Nanobody design against glycine cleavage system H protein

The target was glycine cleavage system H protein from unclassified Gammaproteobacteria.

Target sequence: MRTLYYTEEHEWVAVDGEKATIGVTDFAQQQLGDIVFIDLPEIGEQLTNDQEAAVIESVKAAGEIKSPIEGEVIAINEMLAETPETINKDPMGDGWCFILRIKDYGEIANLLDEASYKALIQD

Starting nanobody, numbered sequentially along the chain: EVQLVESGGGVVQPGGSLRLSCVASRIDLSTGVPAWYRQTPGNQRDWLATILPKGDLFYADSVKGRFTVSRDNAKNTVYLQMNSLRPEDTALYYCRDDLNDYWGQGTLVTVSS

Predicted starting complex, target first:
């Protein structure tokens, strides 16, 4: 079973046991527009909280996905290299970006739950 | 001085149950991130379960469905209910506040026939 958390920078974090899956929210992909490229982290890379993990580019802008927690990258969604528009079509599902092995569950306590995130994006 | 004190360990047969307690003093566990770990000789401590301040619960795959973490904020205490115990659950069990990095001394659980 996975539990969803969010950042103020519009990343989602799905926690399931020792793993966290990271992507951008539906709000984020709407703000970015048509996504044409993503540069994903390397498997085995050790990320710290708030470290730039990926670069996402749309027809309008470039942005970054920062790691919301400390962890080791254990998987990346390699299909996004060929079909980055999957992030637009299914940002919270098939458009996932990378998976971390969680090192410190204390950092998850600082993330937004769904209710808090919905409040953030509707104001 | 901040203290986390585990208790409730002992010897139990396979399939049995134990309930561990972790009582904190000079730190408020309700605002921390209490977690349970275990360690066998010669190995690193393994994470088992965590409860967040808002009540979200996380479990390692090895104990999911058998162990339950809970908290009693009035007693500043965190519990680990361990059911369907197996010989491989034999270990020294530790309480930790993951947010503030405090550890208890551990309580020994032995599962043997």
């Amino acid at each position: 079973m996975r539990t969803l958390y969010y950042t103020e920078e519009h990343e989602w974090v799905a926690v399931d046991g020792e793993k966290a899956t990271i992507g951008v929210t539906d709000f984020a992909q709407q703000q970015l527009g048509d996504i044409v490229f993503i540069d994903l982290p390397e498997i085995g890379e050790q990320l710290t909280n708030d470290q730039e993990a990926a670069v996402i580019e749309s027809v309008k802008a470039a942005g970054e996905i920062k790691s919301p927690i400390e962890g080791e990258v254990i998987a990346i969604n390699e299909m996004l290299a060929e079909t980055p528009e999957t992030i637009n079509k299914d940002p919270m599902g098939d458009g996932w970006c990378f998976i971390l092995r969680i090192k410190d569950y204390g950092e998850i306590a600082n993330l937004l739950d769904e209710a808090s995130y919905k409040a953030l994006i509707q104001d | 001085e901040v203290q986390l004190v585990e208790s409730g360990g002992g010897v139990v047969q396979p399939g049995g149950s134990l309930r561990l307690s972790c009582v904190a003093s000079r730190i408020d566990l309700s605002t921390g991130v209490p977690a349970w770990y275990r360690q066998t000789p010669g190995n690193q401590r393994d994470w088992l379960a965590t409860i967040l301040p808002k009540g979200d619960l996380f479990y390692a795959d090895s104990v999911k469905g058998r162990f339950t973490v809970s908290r009693d904020n009035a007693k500043n205490t965190v519990y680990l209910q361990m059911n369907s115990l197996r010989p491989e659950d034999t270990a020294l069990y530790y309480c930790r506040d993951d947010l503030n990095d405090y550890w208890g001394q551990g309580t020994l659980v032995t599962v043997s026939s």

All structures and binding effects here were computed, and none was measured.

The first mutant, with tryptophan in place of Leu52 and tyrosine in place of Asp56 in the binder's CDR2, drew an unfavorable binding prediction. Neither it nor the starting design could be placed reliably on the target, so no contacts explained the loss. The starting design remained the parent sequence.

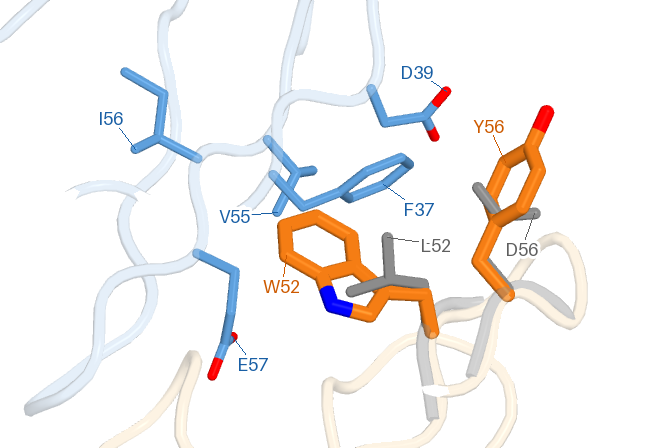
Trp52 and Tyr56 near target Phe37, Asp39, Val55, Ile56 and Glu57, with the old binder overlaid on the new pose, old side chains gray, new ones orange and target residues blue. Here and below, any dashes link polar atoms that lie close in one sampled model; the text goes by what most predictions agree on, which may be fewer bonds.

With aspartate in place of Thr50, arginine in place of Leu52 and isoleucine in place of Phe58, predicted binding weakened. CDR2 gained two charged groups and lost a ring, but the binding mode stayed uncertain.

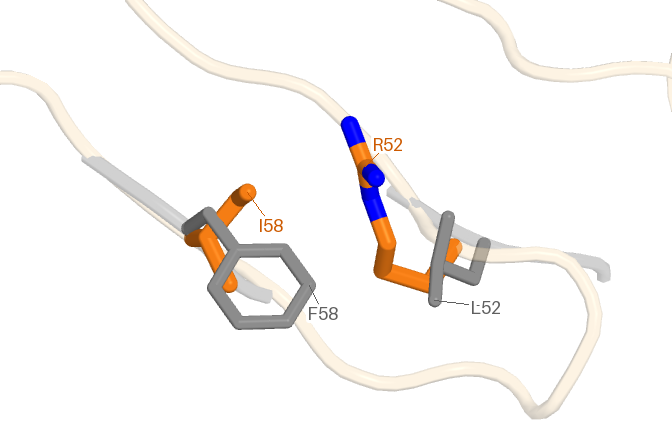
Ile58 and Arg52, with the old binder overlaid on the new pose.

What asparagine in place of Asp56 did was reduce predicted binding. It removed a negative charge with little change of shape, though no dependable model showed why that mattered.

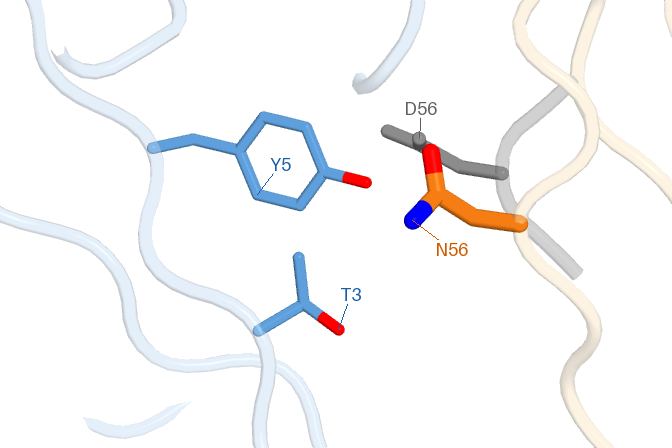
Asparagine in place of Asp56, with target Thr3 and Tyr5.

Isoleucine in place of Tyr59 counted as about neutral for predicted binding. Trading this CDR2 ring for a branched side chain left the docking unresolved, and the parent sequence was kept.

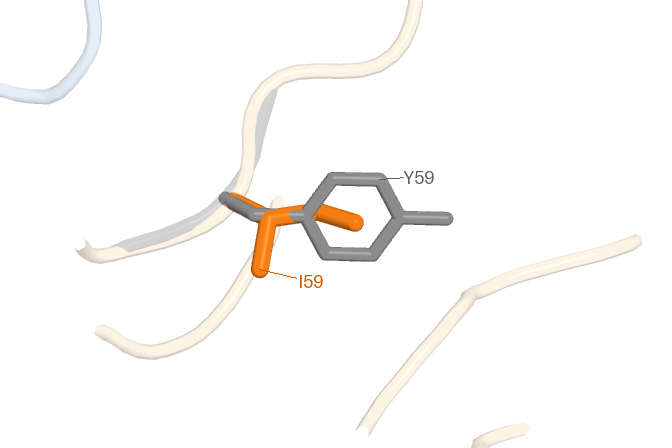
Isoleucine in place of the binder's Tyr59.

Serine in place of Gly32 in CDR1 was evaluated next, and the predicted effect was roughly neutral. The small polar side chain brought no settled binding mode and was not carried forward.

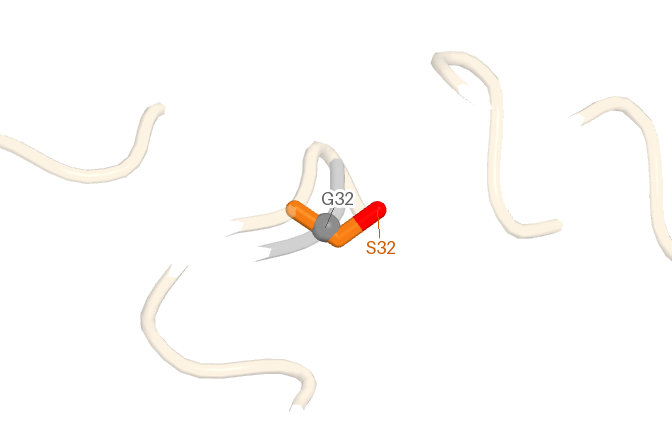
Serine in place of the binder's Gly32.

With glutamate in place of Asp56, valine in place of Phe58 and asparagine in place of Tyr59, modelled binding fell below that of the parent sequence. The complex was too uncertain to tie the loss to the longer acid or either missing ring.

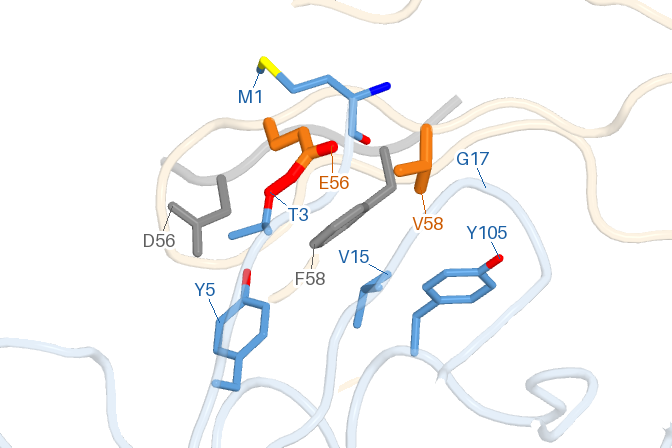
Val58 and Glu56, with target residues including Thr3, Tyr5, Val15 and Tyr105.

Tryptophan in place of both Thr50 and Phe58, with arginine in place of Lys54, reduced predicted binding. This bulkier CDR2 still had no trustworthy placement on the target.

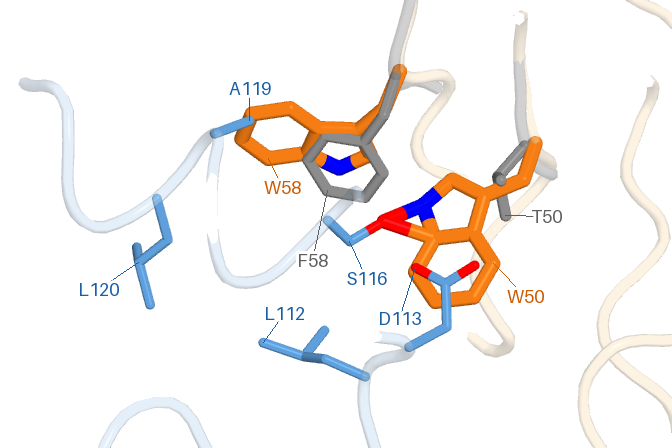
Trp58 and Trp50 near target Leu112, Asp113, Ser116, Ala119 and Leu120, with the old binder overlaid on the new pose.

Asparagine in place of Phe58, with tryptophan in place of Leu99 in CDR3, counted as a loss for predicted binding. Again there were no reliable contacts to interpret, and the starting design stayed.

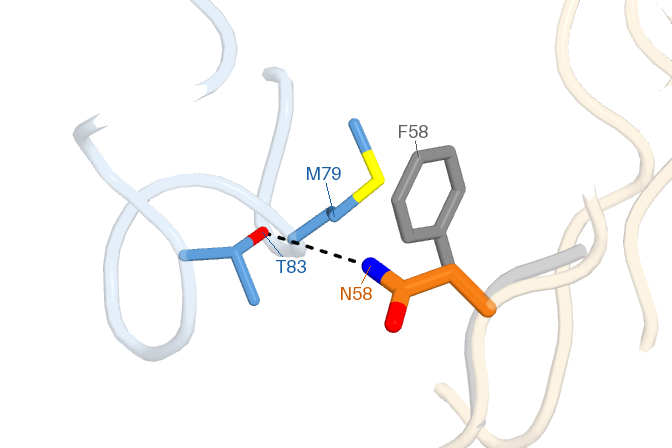
Asn58 near target Met79 and Thr83, with the old binder overlaid on the new pose.

Histidine in place of Phe58, isoleucine in place of Tyr59 and glutamate in place of Asp98 were evaluated together, and the binding prediction was far more favorable. A well-defined complex emerged where there had been none. His58 hydrogen-bonded to target Tyr5 and nestled against that ring, target Val15 on a strand and target Ile108 on a helix. Histidine offers a flat ring with polar nitrogens, which plausibly suited this partly polar, partly hydrophobic patch.

Ile59, about neutral earlier on its own, only grazed target Gly17. Glu98 in CDR3 rested against target Gly106, although it lay near the similarly charged target Asp104. No single substitution could be credited, and all three entered the parent sequence.

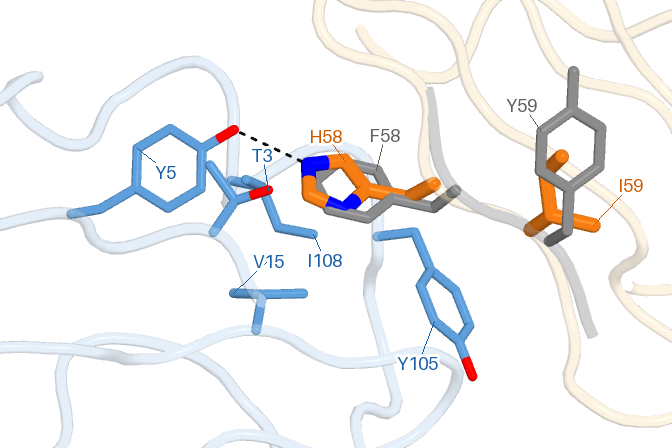
His58 and Ile59, with target Thr3, Tyr5, Val15, Tyr105 and Ile108.

With threonine in place of Asp28 and leucine in place of Ile59, predicted binding improved. Position 28 in CDR1 had no lasting contact before or after, and Leu59 skimmed target Gly17 just as isoleucine had. The contacts did not explain the gain, but both substitutions were carried forward.

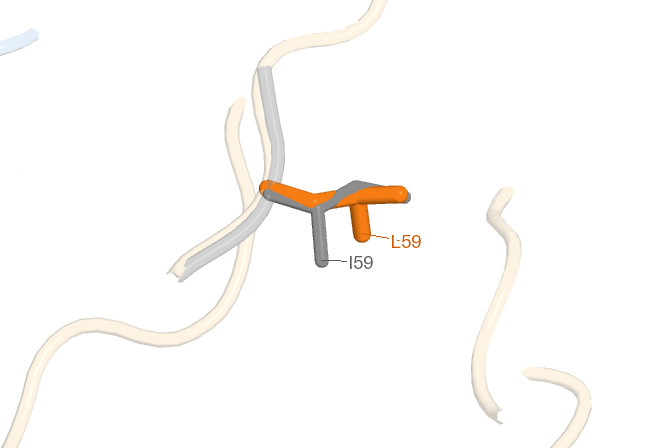
Leucine in place of the binder's Ile59.

What arginine in place of Lys54 and methionine in place of Asp56 did was reduce predicted binding. Arginine preserved the salt bridge to target Asp113, while methionine exchanged a hydrogen bond to target Tyr5 for packing against target Thr3. The lost bond was a plausible cause, though the substitutions were not separated. Neither was kept.

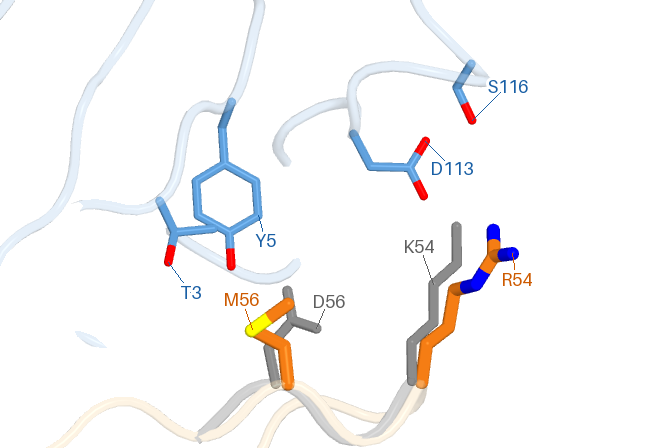
Arg54 and Met56, with target Thr3, Tyr5, Asp113 and Ser116.

Methionine in place of Lys54, proline in place of Asp56 and valine in place of Leu59 amounted to a setback for modelled binding. Uncharged Met54 still met target Asp113 but could not form the salt bridge, and Pro56 only brushed target Tyr5 where aspartate had hydrogen-bonded. Val59 retained the faint contact with target Gly17. Losing the polar interactions probably hurt, and the parent sequence stood.

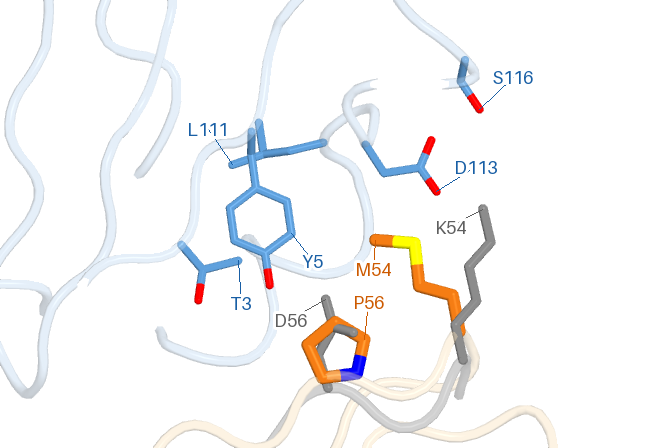
Met54 and Pro56, with target Thr3, Tyr5, Leu111, Asp113 and Ser116.

Phenylalanine in place of Leu52 was evaluated alone, and the prediction was strongly unfavorable. Leucine had fitted against target Tyr5, Ile108 and Ala109, whereas the mutant could no longer be docked with confidence. Hydrophobic character alone was apparently not enough here, and leucine stayed.

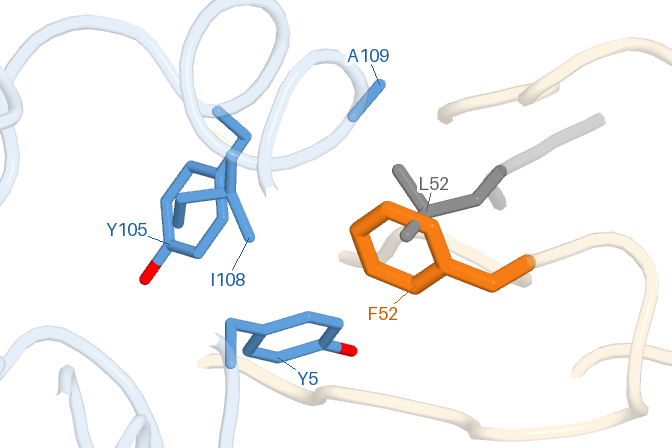
Phenylalanine in place of Leu52, with target Tyr5, Tyr105, Ile108 and Ala109.

With lysine in place of Leu99 in CDR3, predicted binding improved greatly. Neither residue touched the target consistently, so direct contacts offered no explanation. A positive charge may have complemented this acidic target, or lysine may have suited an exposed position better. Lys99 joined the parent sequence.

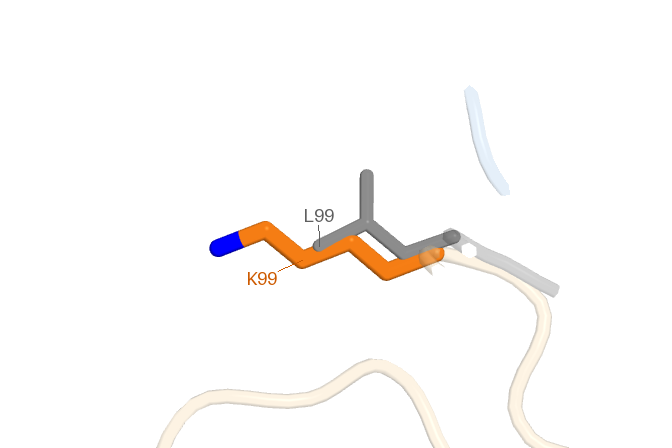
Lysine in place of the binder's Leu99.

What leucine in place of Val33 in CDR1 did was sharply reduce predicted binding. Valine had lightly touched target Gly106 and Ala109. Leucine instead grazed target Tyr105 and Gly106, and the binder's Glu98 lost its packing against that glycine. The longer side chain may have disturbed the fit along this helix, and it was dropped.

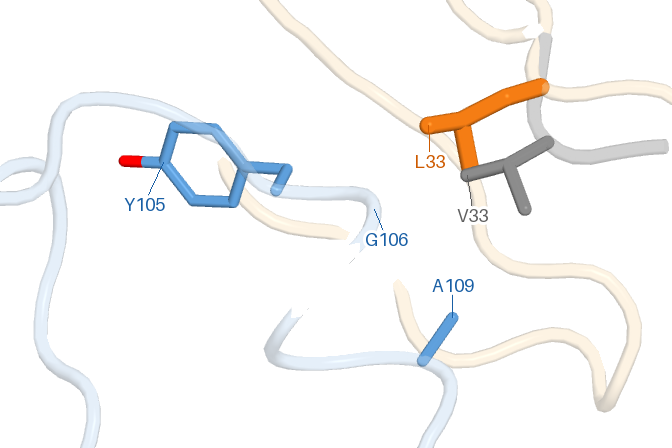
Leucine in place of Val33, with target Tyr105, Gly106 and Ala109.

Serine in place of Leu52 counted as a heavy loss for predicted binding. Leucine's contacts with target Tyr5, Ile108 and Ala109 gave way to an uncertain complex. Since a small polar residue and a large nonpolar one had both failed, leucine's particular shape seemed to matter, and it was retained.

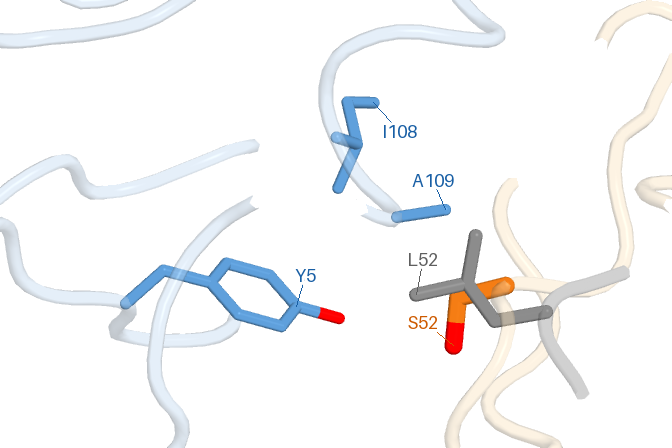
Ser52 near target Tyr5, Ile108 and Ala109, with the mutant overlaid on the earlier design's pose.

Phenylalanine in place of Thr50 in CDR2 drew a strongly unfavorable binding prediction. Threonine had scarcely reached target Tyr105, while the ring pressed against both it and target Ile108. However, the binder lost the packing of His58 against target Ile108, that of Glu98 against target Gly106, and the backbone hydrogen bond between its Asp61 and target Glu18. The ring appeared to gain contact at the expense of the wider interface, and was not kept.

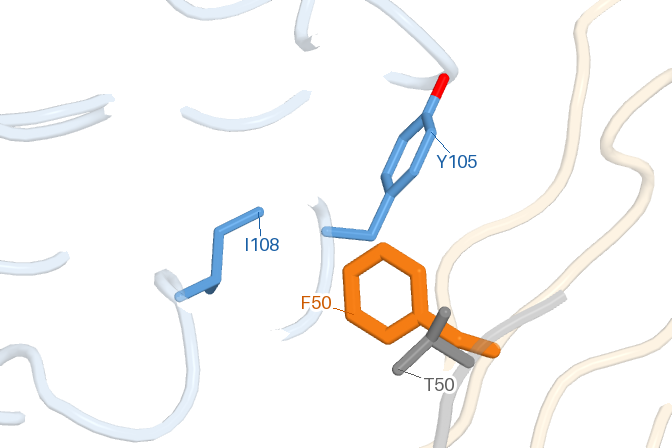
Phenylalanine in place of Thr50, with target Tyr105 and Ile108.

With tyrosine in place of Leu52, serine in place of Leu59 and leucine in place of Glu98, predicted binding weakened. Tyr52 stayed against target Ile108 and Ala109 and hydrogen-bonded to the backbone of target Tyr105, but gave up packing against target Tyr5. Ser59 still grazed target Gly17. Leu98 removed the like-charge pairing with target Asp104 and lay against target Tyr105 as well as Gly106.

Elsewhere, the binder's Asp56 and Ala60 gained packing against target Tyr5 and Glu18, respectively. As with Phe50, though, the binder's His58 lost target Ile108 and its Asp61 lost the backbone hydrogen bond to target Glu18. These losses may have outweighed the gains, but no one substitution could be blamed. The parent sequence was unchanged.

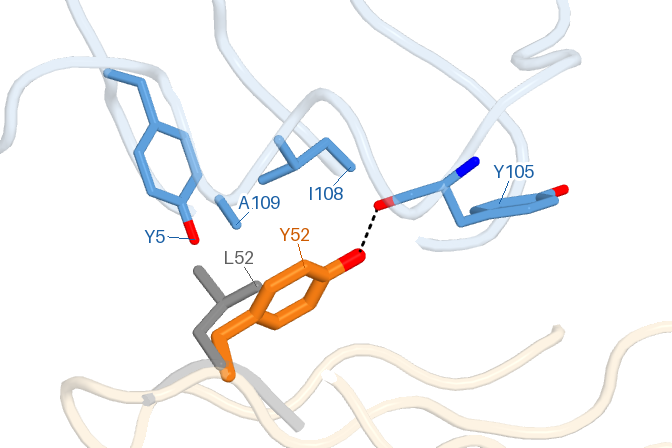
Tyrosine in place of Leu52, with target Tyr5, Tyr105, Ile108 and Ala109.

The best design overall carried Thr28, His58, Leu59, Glu98 and Lys99. It had a confidently modelled interface and was predicted to bind far better than the starting nanobody.

Final sequence: EVQLVESGGGVVQPGGSLRLSCVASRITLSTGVPAWYRQTPGNQRDWLATILPKGDLHLADSVKGRFTVSRDNAKNTVYLQMNSLRPEDTALYYCRDEKNDYWGQGTLVTVSS

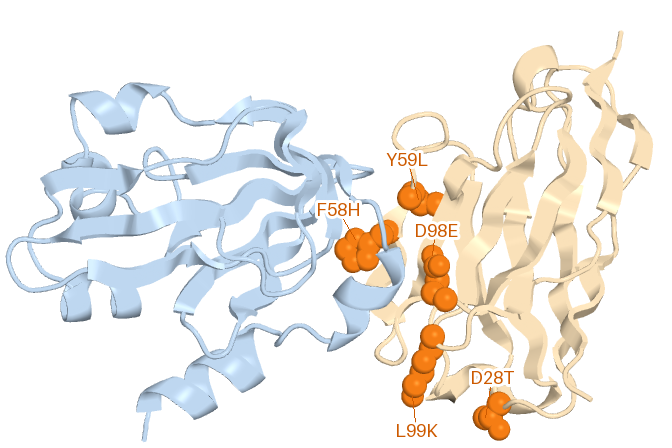
The final complex, with the target pale blue, the binder pale orange and side chains that differ from the start as orange spheres.

The predictions favored a binder that covered target Tyr5, Val15, Ile108 and Ala109 with CDR2, using the branched hydrocarbon of leucine at position 52 and a compact, hydrogen-bonding ring at 58. Beside these, the favored design had a hydrogen-bond acceptor at 56 for target Tyr5 and a positive charge at 54 for target Asp113. Its framework also took part, though those positions were never varied. Trp47 lay against target Gly17, Glu18 and Tyr105, Lys64 formed a salt bridge with target Asp16, and Asp61 made its backbone hydrogen bond with target Glu18 despite the nearby negative charges of that residue and target Asp16.

The predictions also favored lysine over leucine at binder position 99, even without a steady contact, and modest side chains such as valine at 33 and threonine at 50. They argued against enlarging those two residues, replacing Leu52, or giving up the polar contacts at 54 and 56. New packing did not pay when it came with the loss of established contacts at target Ile108 and Glu18.